The target is an ATP-dependent RNA helicase from Chromatiaceae, and the sequence used here may represent a single domain of it. Its binding site is a largely helical surface on which aliphatic and aromatic side chains are flanked by arginines.

Target sequence: MSAMMHHLELGDLTHLEASQLRRRLAELIHQYVRERSVALAETILCYIEALCLHPDDCREAEQLCAYRRLARHWRCLADVQRLREQQGDQGWQS

The starting design is a 78-residue minibinder: SERERVKEILFEILSDPGSYVKFNAKIFSEVSDKEEIKEVLRKLREQMFEDLREYADEDEEEKIKKREKQFEEAIESV

Predicted complex (target, then binder):
């Protein structure tokens, strides 16, 4: 049973207007540059994927291709943060 | 290796820094003014190139400097 808290999942994001998604994406990226984390990078990726699916924002192939490139970038940044956390885990506690 | 994979992906993403900067600026243009957009992009530049230097070989520094300059020039044209 999920918690009573409302979670931001992809289905919830597709109910938002494209401008709301872009505003939240910008806010999340501002947070990321202040304090990097895998969780923020993955959340940013989710917002980009929602924009890829949004009928009002991705009407043309060129724009869809650009969002897909941005998604690949943020998946890579999540991988970088995961590697950094793995190095910390391996080096300090044993 | 995972380190080599990360390096290759970062160089690929930064292969056309102007295109990358322009699309990010377009995304944020409705919710941020130009100075805010430039500030976020400057911080991303610092972080992305810090990461690239961590994973790159010492003899790749000249290539990294060239790509970073292109990124900086693109930011200033926003």
């Amino acid at each position: 049973m999920s918690a009573m808290m409302h979670h931001l999942e992809l289905g919830d994001l597709t109910h938002l207007e494209a401008s709301q998604l872009r505003r939240r994406l910008a806010e999340l990226i501002h947070q990321y540059v202040r304090e990097r984390s895998v969780a923020l990078a993955e959340t940013i990726l989710c917002y980009i994927e929602a924009l890829c699916l949004h009928p009002d924002d991705c009407r043309e192939a060129e724009q869809l291709c650009a969002y897909r490139r941005l998604a690949r970038h943020w998946r890579c940044l999540a991988d970088v943060q995961r590697l950094r956390e793995q190095q910390g885990d391996q080096g300090w506690q044993s | 290796s995972e380190r080599e994979r990360v390096k290759e992906i970062l160089f690929e993403i930064l292969s056309d820094p102007g295109s990358y900067v322009k699309f990010n600026a377009k995304i944020f243009s409705e919710v941020s003014d130009k100075e805010e957009i430039k500030e976020v992009l400057r911080k991303l530049r610092e972080q992305m190139f810090e990461d690239l230097r961590e994973y790159a070989d010492e003899d790749e520094e000249e290539k990294i400097k060239k790509r970073e300059k292109q990124f900086e020039e693109a930011i200033e044209s926003v």

At the outset, binder helix 1 lies along target C76, V80 and L83. Helix 2 covers target A26, I29, L70 and H73, while helix 3 rests against target V33 and W74 and forms salt bridges with R36 and R84. All structures and binding outcomes described here are computational estimates, and none has been measured. Each step makes its changes in the best binder so far, called the template, and is compared with it.

The first step combines L44Y and Y55I, and predicted binding is weaker. In helix 3, the tyrosine keeps the leucine's contacts with target V33 and W74 and adds hydrogen bonds to H73 and W74, while position 55 loses its faint contact with target V80 and L83. The new bonds may not repay the cost of burying a larger, more polar group, but either change could be responsible.

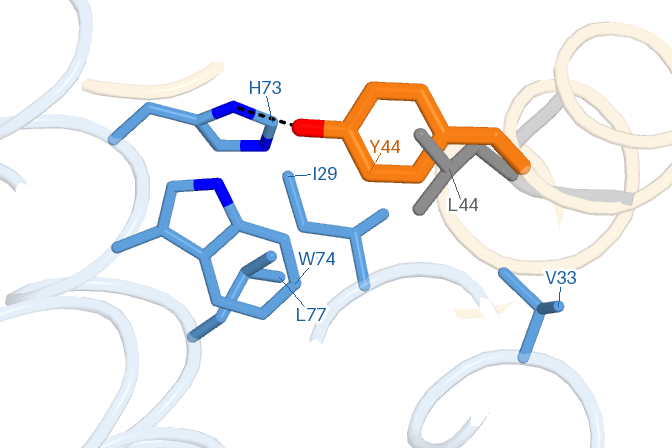
L44Y is shown with the old side chain in gray, the new one in orange, and target I29, V33, H73, W74 and L77 in blue. The close-ups each come from a single predicted structure, whose polar contacts are dashed; a bond that most other predictions lack is treated as absent in the text.

F28W, in helix 2, weakens predicted binding. Phenylalanine sits against target A26 and I29, whereas tryptophan retains only I29, and the salt bridges from binder E12 and E50 to target R72 and R36 disappear. The indole is probably too bulky for this patch.

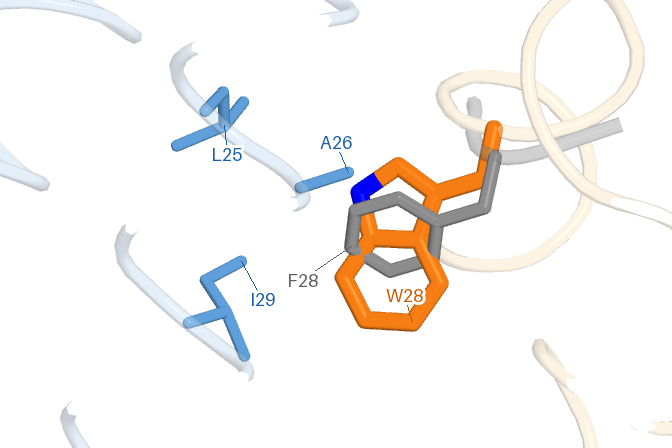
F28W is shown beside target L25, A26 and I29.

With R3M, predicted binding is essentially unchanged, so the template stays. The arginine, near the start of helix 1, only grazes target Q87, and the methionine finds no lasting partner.

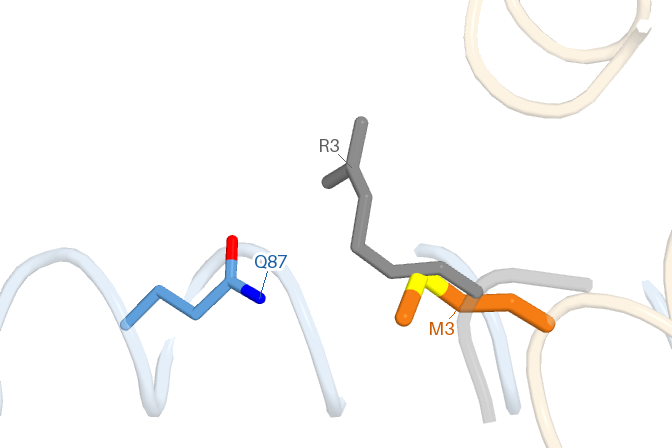
R3M is shown with target Q87.

Pairing F23M with E39K leaves predicted binding about the same. In helix 2, the phenylalanine's contacts with target A66, Y67 and L70 give way to methionine contacts with A66 and R69. Binder position 39, in helix 3, stays clear of the target with either charge. The ring at position 23 therefore appears replaceable.

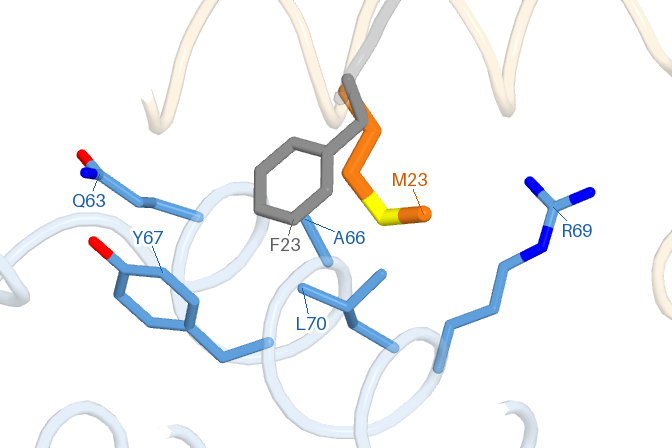
F23M is shown among target Q63, A66, Y67, R69 and L70.

Y20H gives weaker predicted binding. The helix 2 tyrosine leans on target L70 and H73 and hydrogen-bonds to the latter, but histidine keeps only the packing against H73. A smaller, more polar ring seems to cover this surface less well.

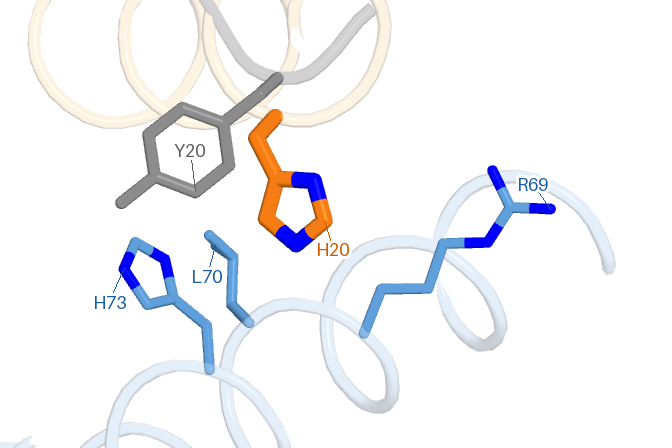
Y20H is shown next to target R69, L70 and H73.

The next step, E12T, has no clear effect on predicted binding. A salt bridge from helix 1 to target R72 shrinks to a glancing contact, and nearby packing shifts, with binder L10 moving from target C76 to V80. Either the ion pair contributes little, as is common at exposed sites, or the rearrangement offsets its loss.

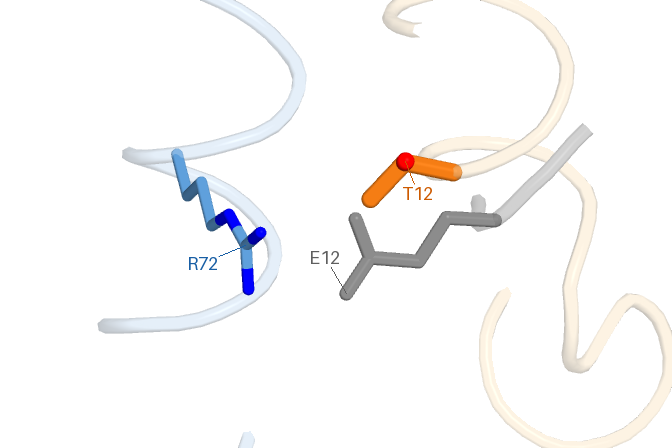
E12T is shown with target R72.

After S32T, predicted binding remains level. This binder loop residue brushes target H30 as serine and A26 as threonine, so the extra methyl group adds no substantial packing.

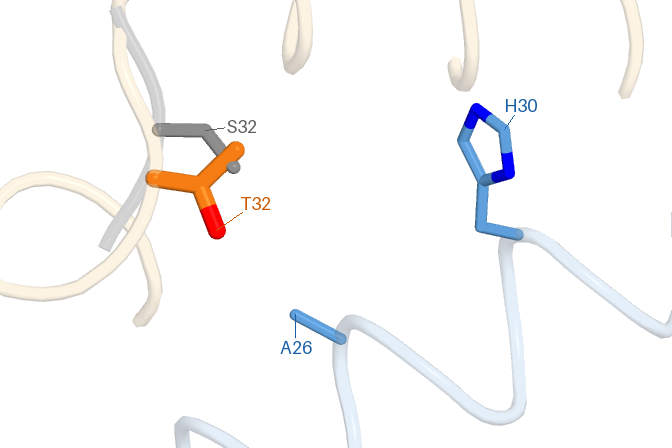
S32T is shown near target A26 and H30.

Y20F gives stronger predicted binding, and the variant becomes the template. Without its hydroxyl, the ring loses the hydrogen bond to target H73 but still lies against that residue, and it exchanges target L70 for L77. Helix 1 also makes new contacts, from binder I9 and L10 to target V80 and from binder I13 to target L77, although some older ones lapse. A fully nonpolar ring plausibly settles into this hydrophobic area well enough to outweigh the lost bond.

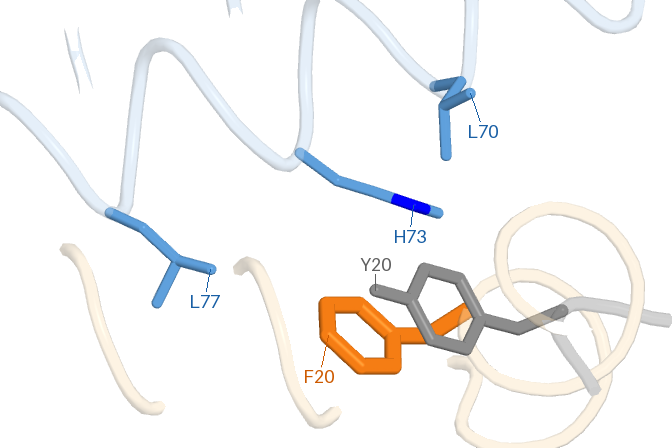
Y20F is shown beside target L70, H73 and L77.

When F23I and D51A are made together, predicted binding is far weaker. Isoleucine meets the same target residues as the template's phenylalanine: A66, R69 and L70. Alanine, however, removes the aspartate's salt bridges from helix 3 to target R36 and R84. Binder Y55 also loses a hydrogen bond to target R84, and binder F20 leaves target L77. The contacts make D51A the likelier cause, although neither change is tested alone.

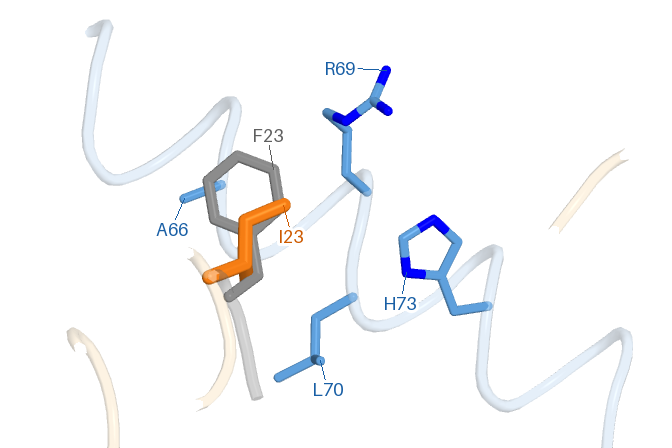
F23I is shown among target A66, R69, L70 and H73.

E58P makes no appreciable difference to predicted binding. The position belongs to binder helix 4, and neither glutamate nor proline engages the target from there.

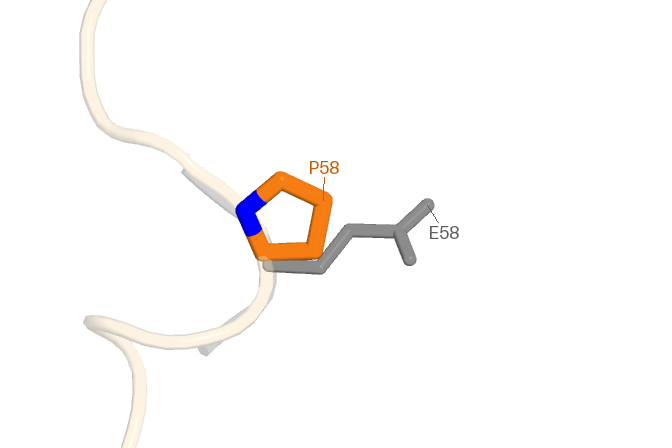
E58P is shown with no target residue close enough to be drawn.

Combining F23D with Y55L strengthens predicted binding, and both changes enter the template. The aspartate stays against target L70, gives up A66, and turns simple packing with R69 into a salt bridge. The leucine trades the tyrosine's hydrogen bonds to target R84 and Q87 for nonpolar contact with W92 in a target loop. Each pairing is chemically reasonable, an acid with an arginine and an aliphatic chain with an indole, but their contributions cannot be separated.

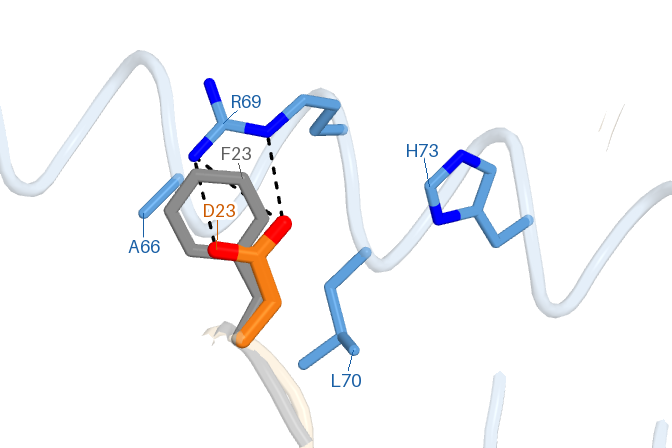
F23D is shown among target A66, R69, L70 and H73.

With N24T, predicted binding holds steady. The helix 2 asparagine touches target L70 and hydrogen-bonds to W74, whereas threonine only skims L70. That hydrogen bond appears dispensable.

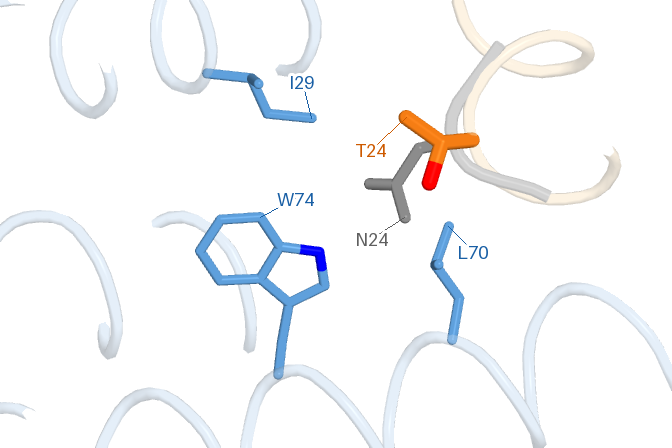
N24T is shown near target I29, L70 and W74.

The following step joins N24T to Q47F, and predicted binding again matches the template. The threonine behaves as before. In helix 3, the glutamine's hydrogen bond to the backbone of target V33 is replaced by ring packing against Y32 and V33, with the R36 contact retained. The added nonpolar contact may roughly balance the lost bond, and neither change is kept.

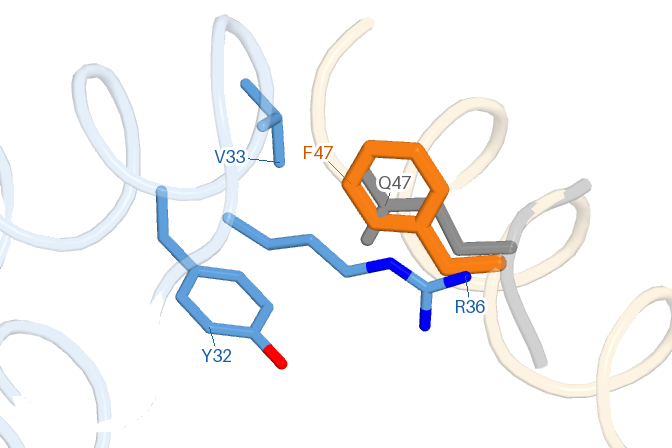
Q47F is shown beside target Y32, V33 and R36.

F20Y makes predicted binding weaker. The restored tyrosine contacts target H73 without hydrogen-bonding to it and no longer reaches L77. Binder I9 and I13 also lose their hold on target V80 and L77, respectively. This mirrors the earlier Y20F result and suggests that a hydroxyl here disturbs the surrounding hydrophobic cluster.

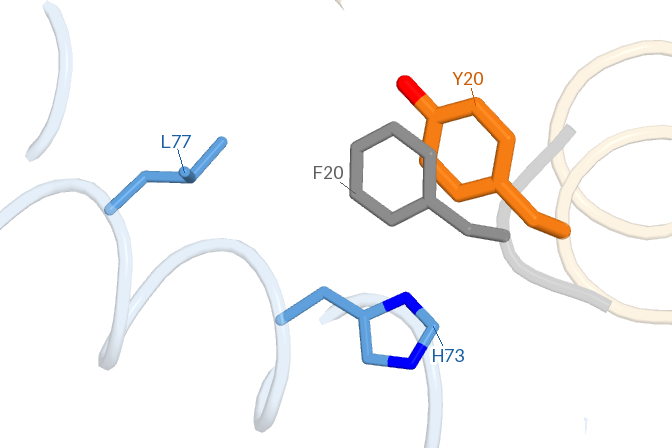
F20Y is shown with target H73 and L77.

For I13V, predicted binding is about the same. The shorter helix 1 side chain keeps target H73 and C76 but falls short of L77, a loss that the interface seems to tolerate.

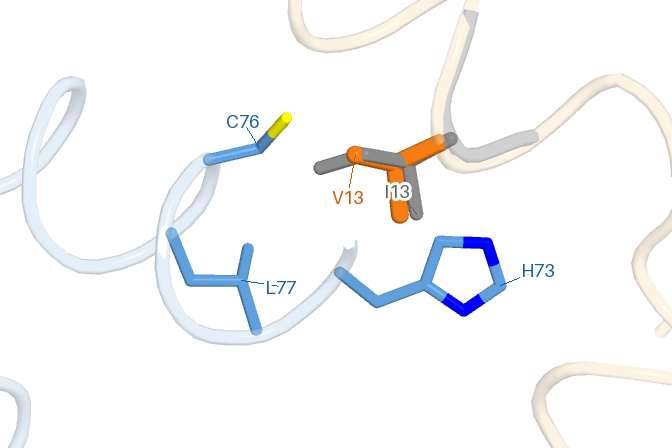
I13V is shown next to target H73, C76 and L77.

F28L yields stronger predicted binding and is carried into the template. Phenylalanine spans target A26, I29 and H30 at this stage, while leucine touches only I29. Its neighbors gain contacts, however: binder E30 and V31 settle against target R22 and A26, and binder S32 hydrogen-bonds to target H30. Taken with the weaker prediction for tryptophan, this suggests that less bulk at position 28 lets the end of helix 2 fit more closely.

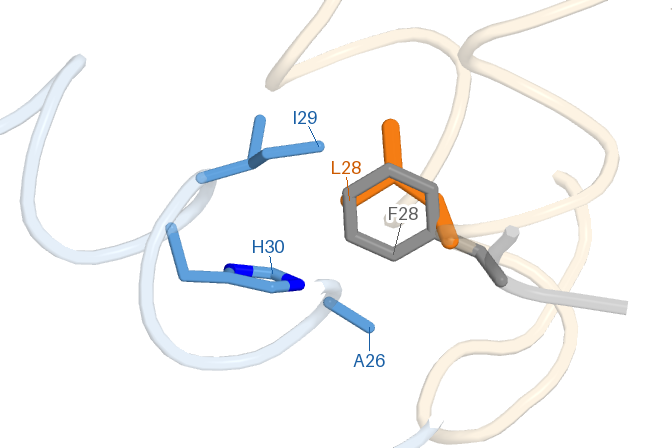
F28L is shown beside target A26, I29 and H30.

I27V leaves predicted binding where it is. Valine preserves the helix 2 contacts with target L25 and A26 and gives up L70, so the isoleucine's extra reach appears unnecessary.

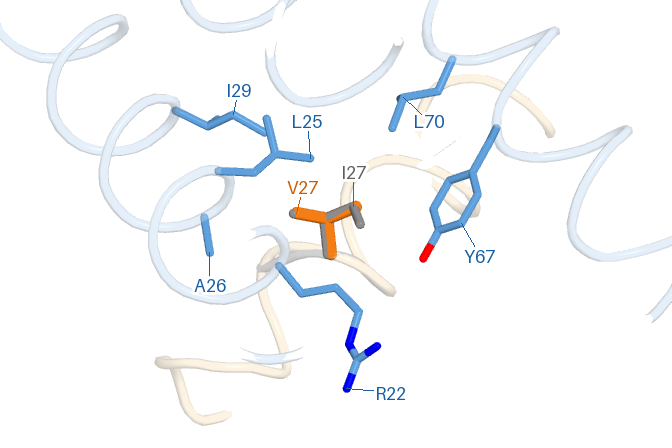
I27V is shown among target R22, L25, A26, I29, Y67 and L70.

R3A is likewise neutral for predicted binding. Arginine makes only marginal contact with target W92, as alanine does with W92 and Q93. Like the methionine variant, this places binder position 3 at the fringe of the interface.

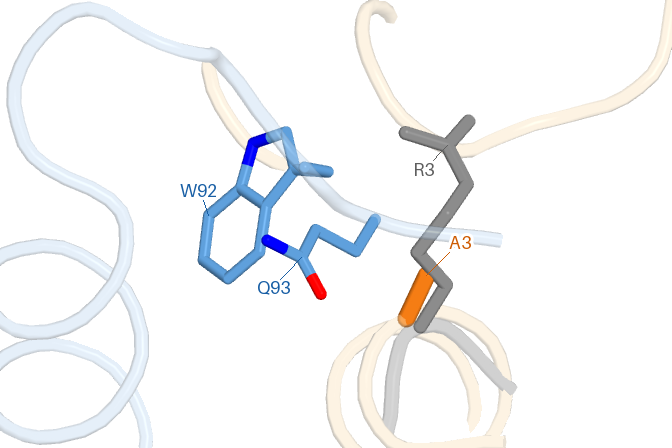
R3A is shown with target W92 and Q93.

Making E30Q and D51N together produces no real shift in predicted binding, and the template is retained. The helix 2 glutamine loses the salt bridge to target R22 but lies against R22 and R23. In helix 3, the asparagine replaces the salt bridges to target R36 and R84 with a hydrogen bond to R84, while binder E50 takes over the pairing with target R36. Compared with the variant containing D51A, this suggests that a neutral polar group can suffice at position 51, perhaps helped by the neighboring acid.

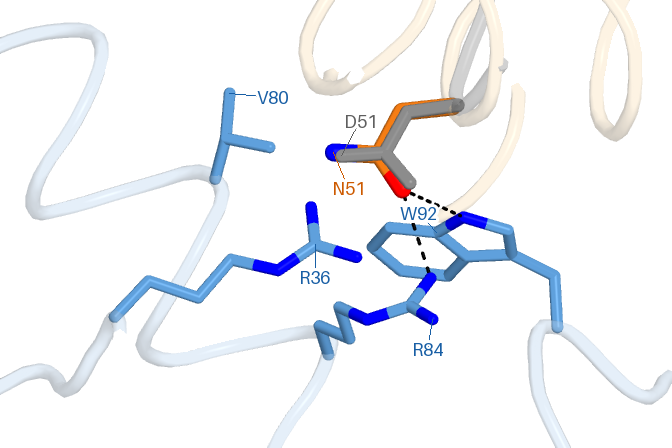
D51N is shown near target R36, V80, R84 and W92.

The best design overall carries Y20F, F23D, F28L and Y55L. Its predicted binding is far stronger than that of the starting design, and its interface is modelled with confidence.

Final sequence: SERERVKEILFEILSDPGSFVKDNAKILSEVSDKEEIKEVLRKLREQMFEDLRELADEDEEEKIKKREKQFEEAIESV

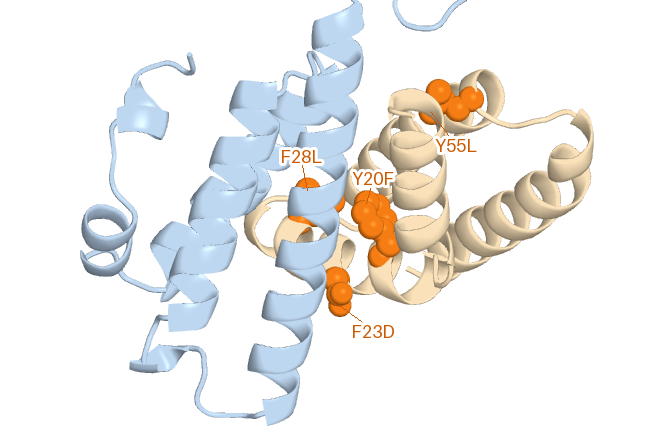
The whole final complex is shown with the target in pale blue, the binder in pale orange, and the side chains that differ from the start as orange spheres.

The predictions favor a binder with a closely fitted hydrophobic center. Phenylalanine at binder position 20 covers target H73 and L77, supported by binder I13 and M48, while binder V6, I9 and L10 continue the nonpolar surface along target C76, V80 and L83. Leucine is preferred at binder position 28, facing target I29, and binder V40 and L44 cover target V33. Valine is tolerated at binder position 13 or 27.

Around this center, the predictions favor acidic or polar partners for the target's arginines. Binder D23 pairs with target R69 and is favored in combination with binder L55 against target W92. Binder E30 faces target R22, and binder D51 bridges target R36 and R84, though the corresponding amides do about as well when introduced together. The substitutions tried at binder positions 3, 12, 24, 32, 39, 47 and 58 make little difference.

The choices to avoid are tyrosine or histidine at binder position 20 and a bulky aromatic at position 28. Alanine at 51 and tyrosine at 44 are also suspect, although each appears only alongside another change. On this target, stronger predicted binding seems to depend more on side-chain size and matched polarity than on adding hydrogen bonds.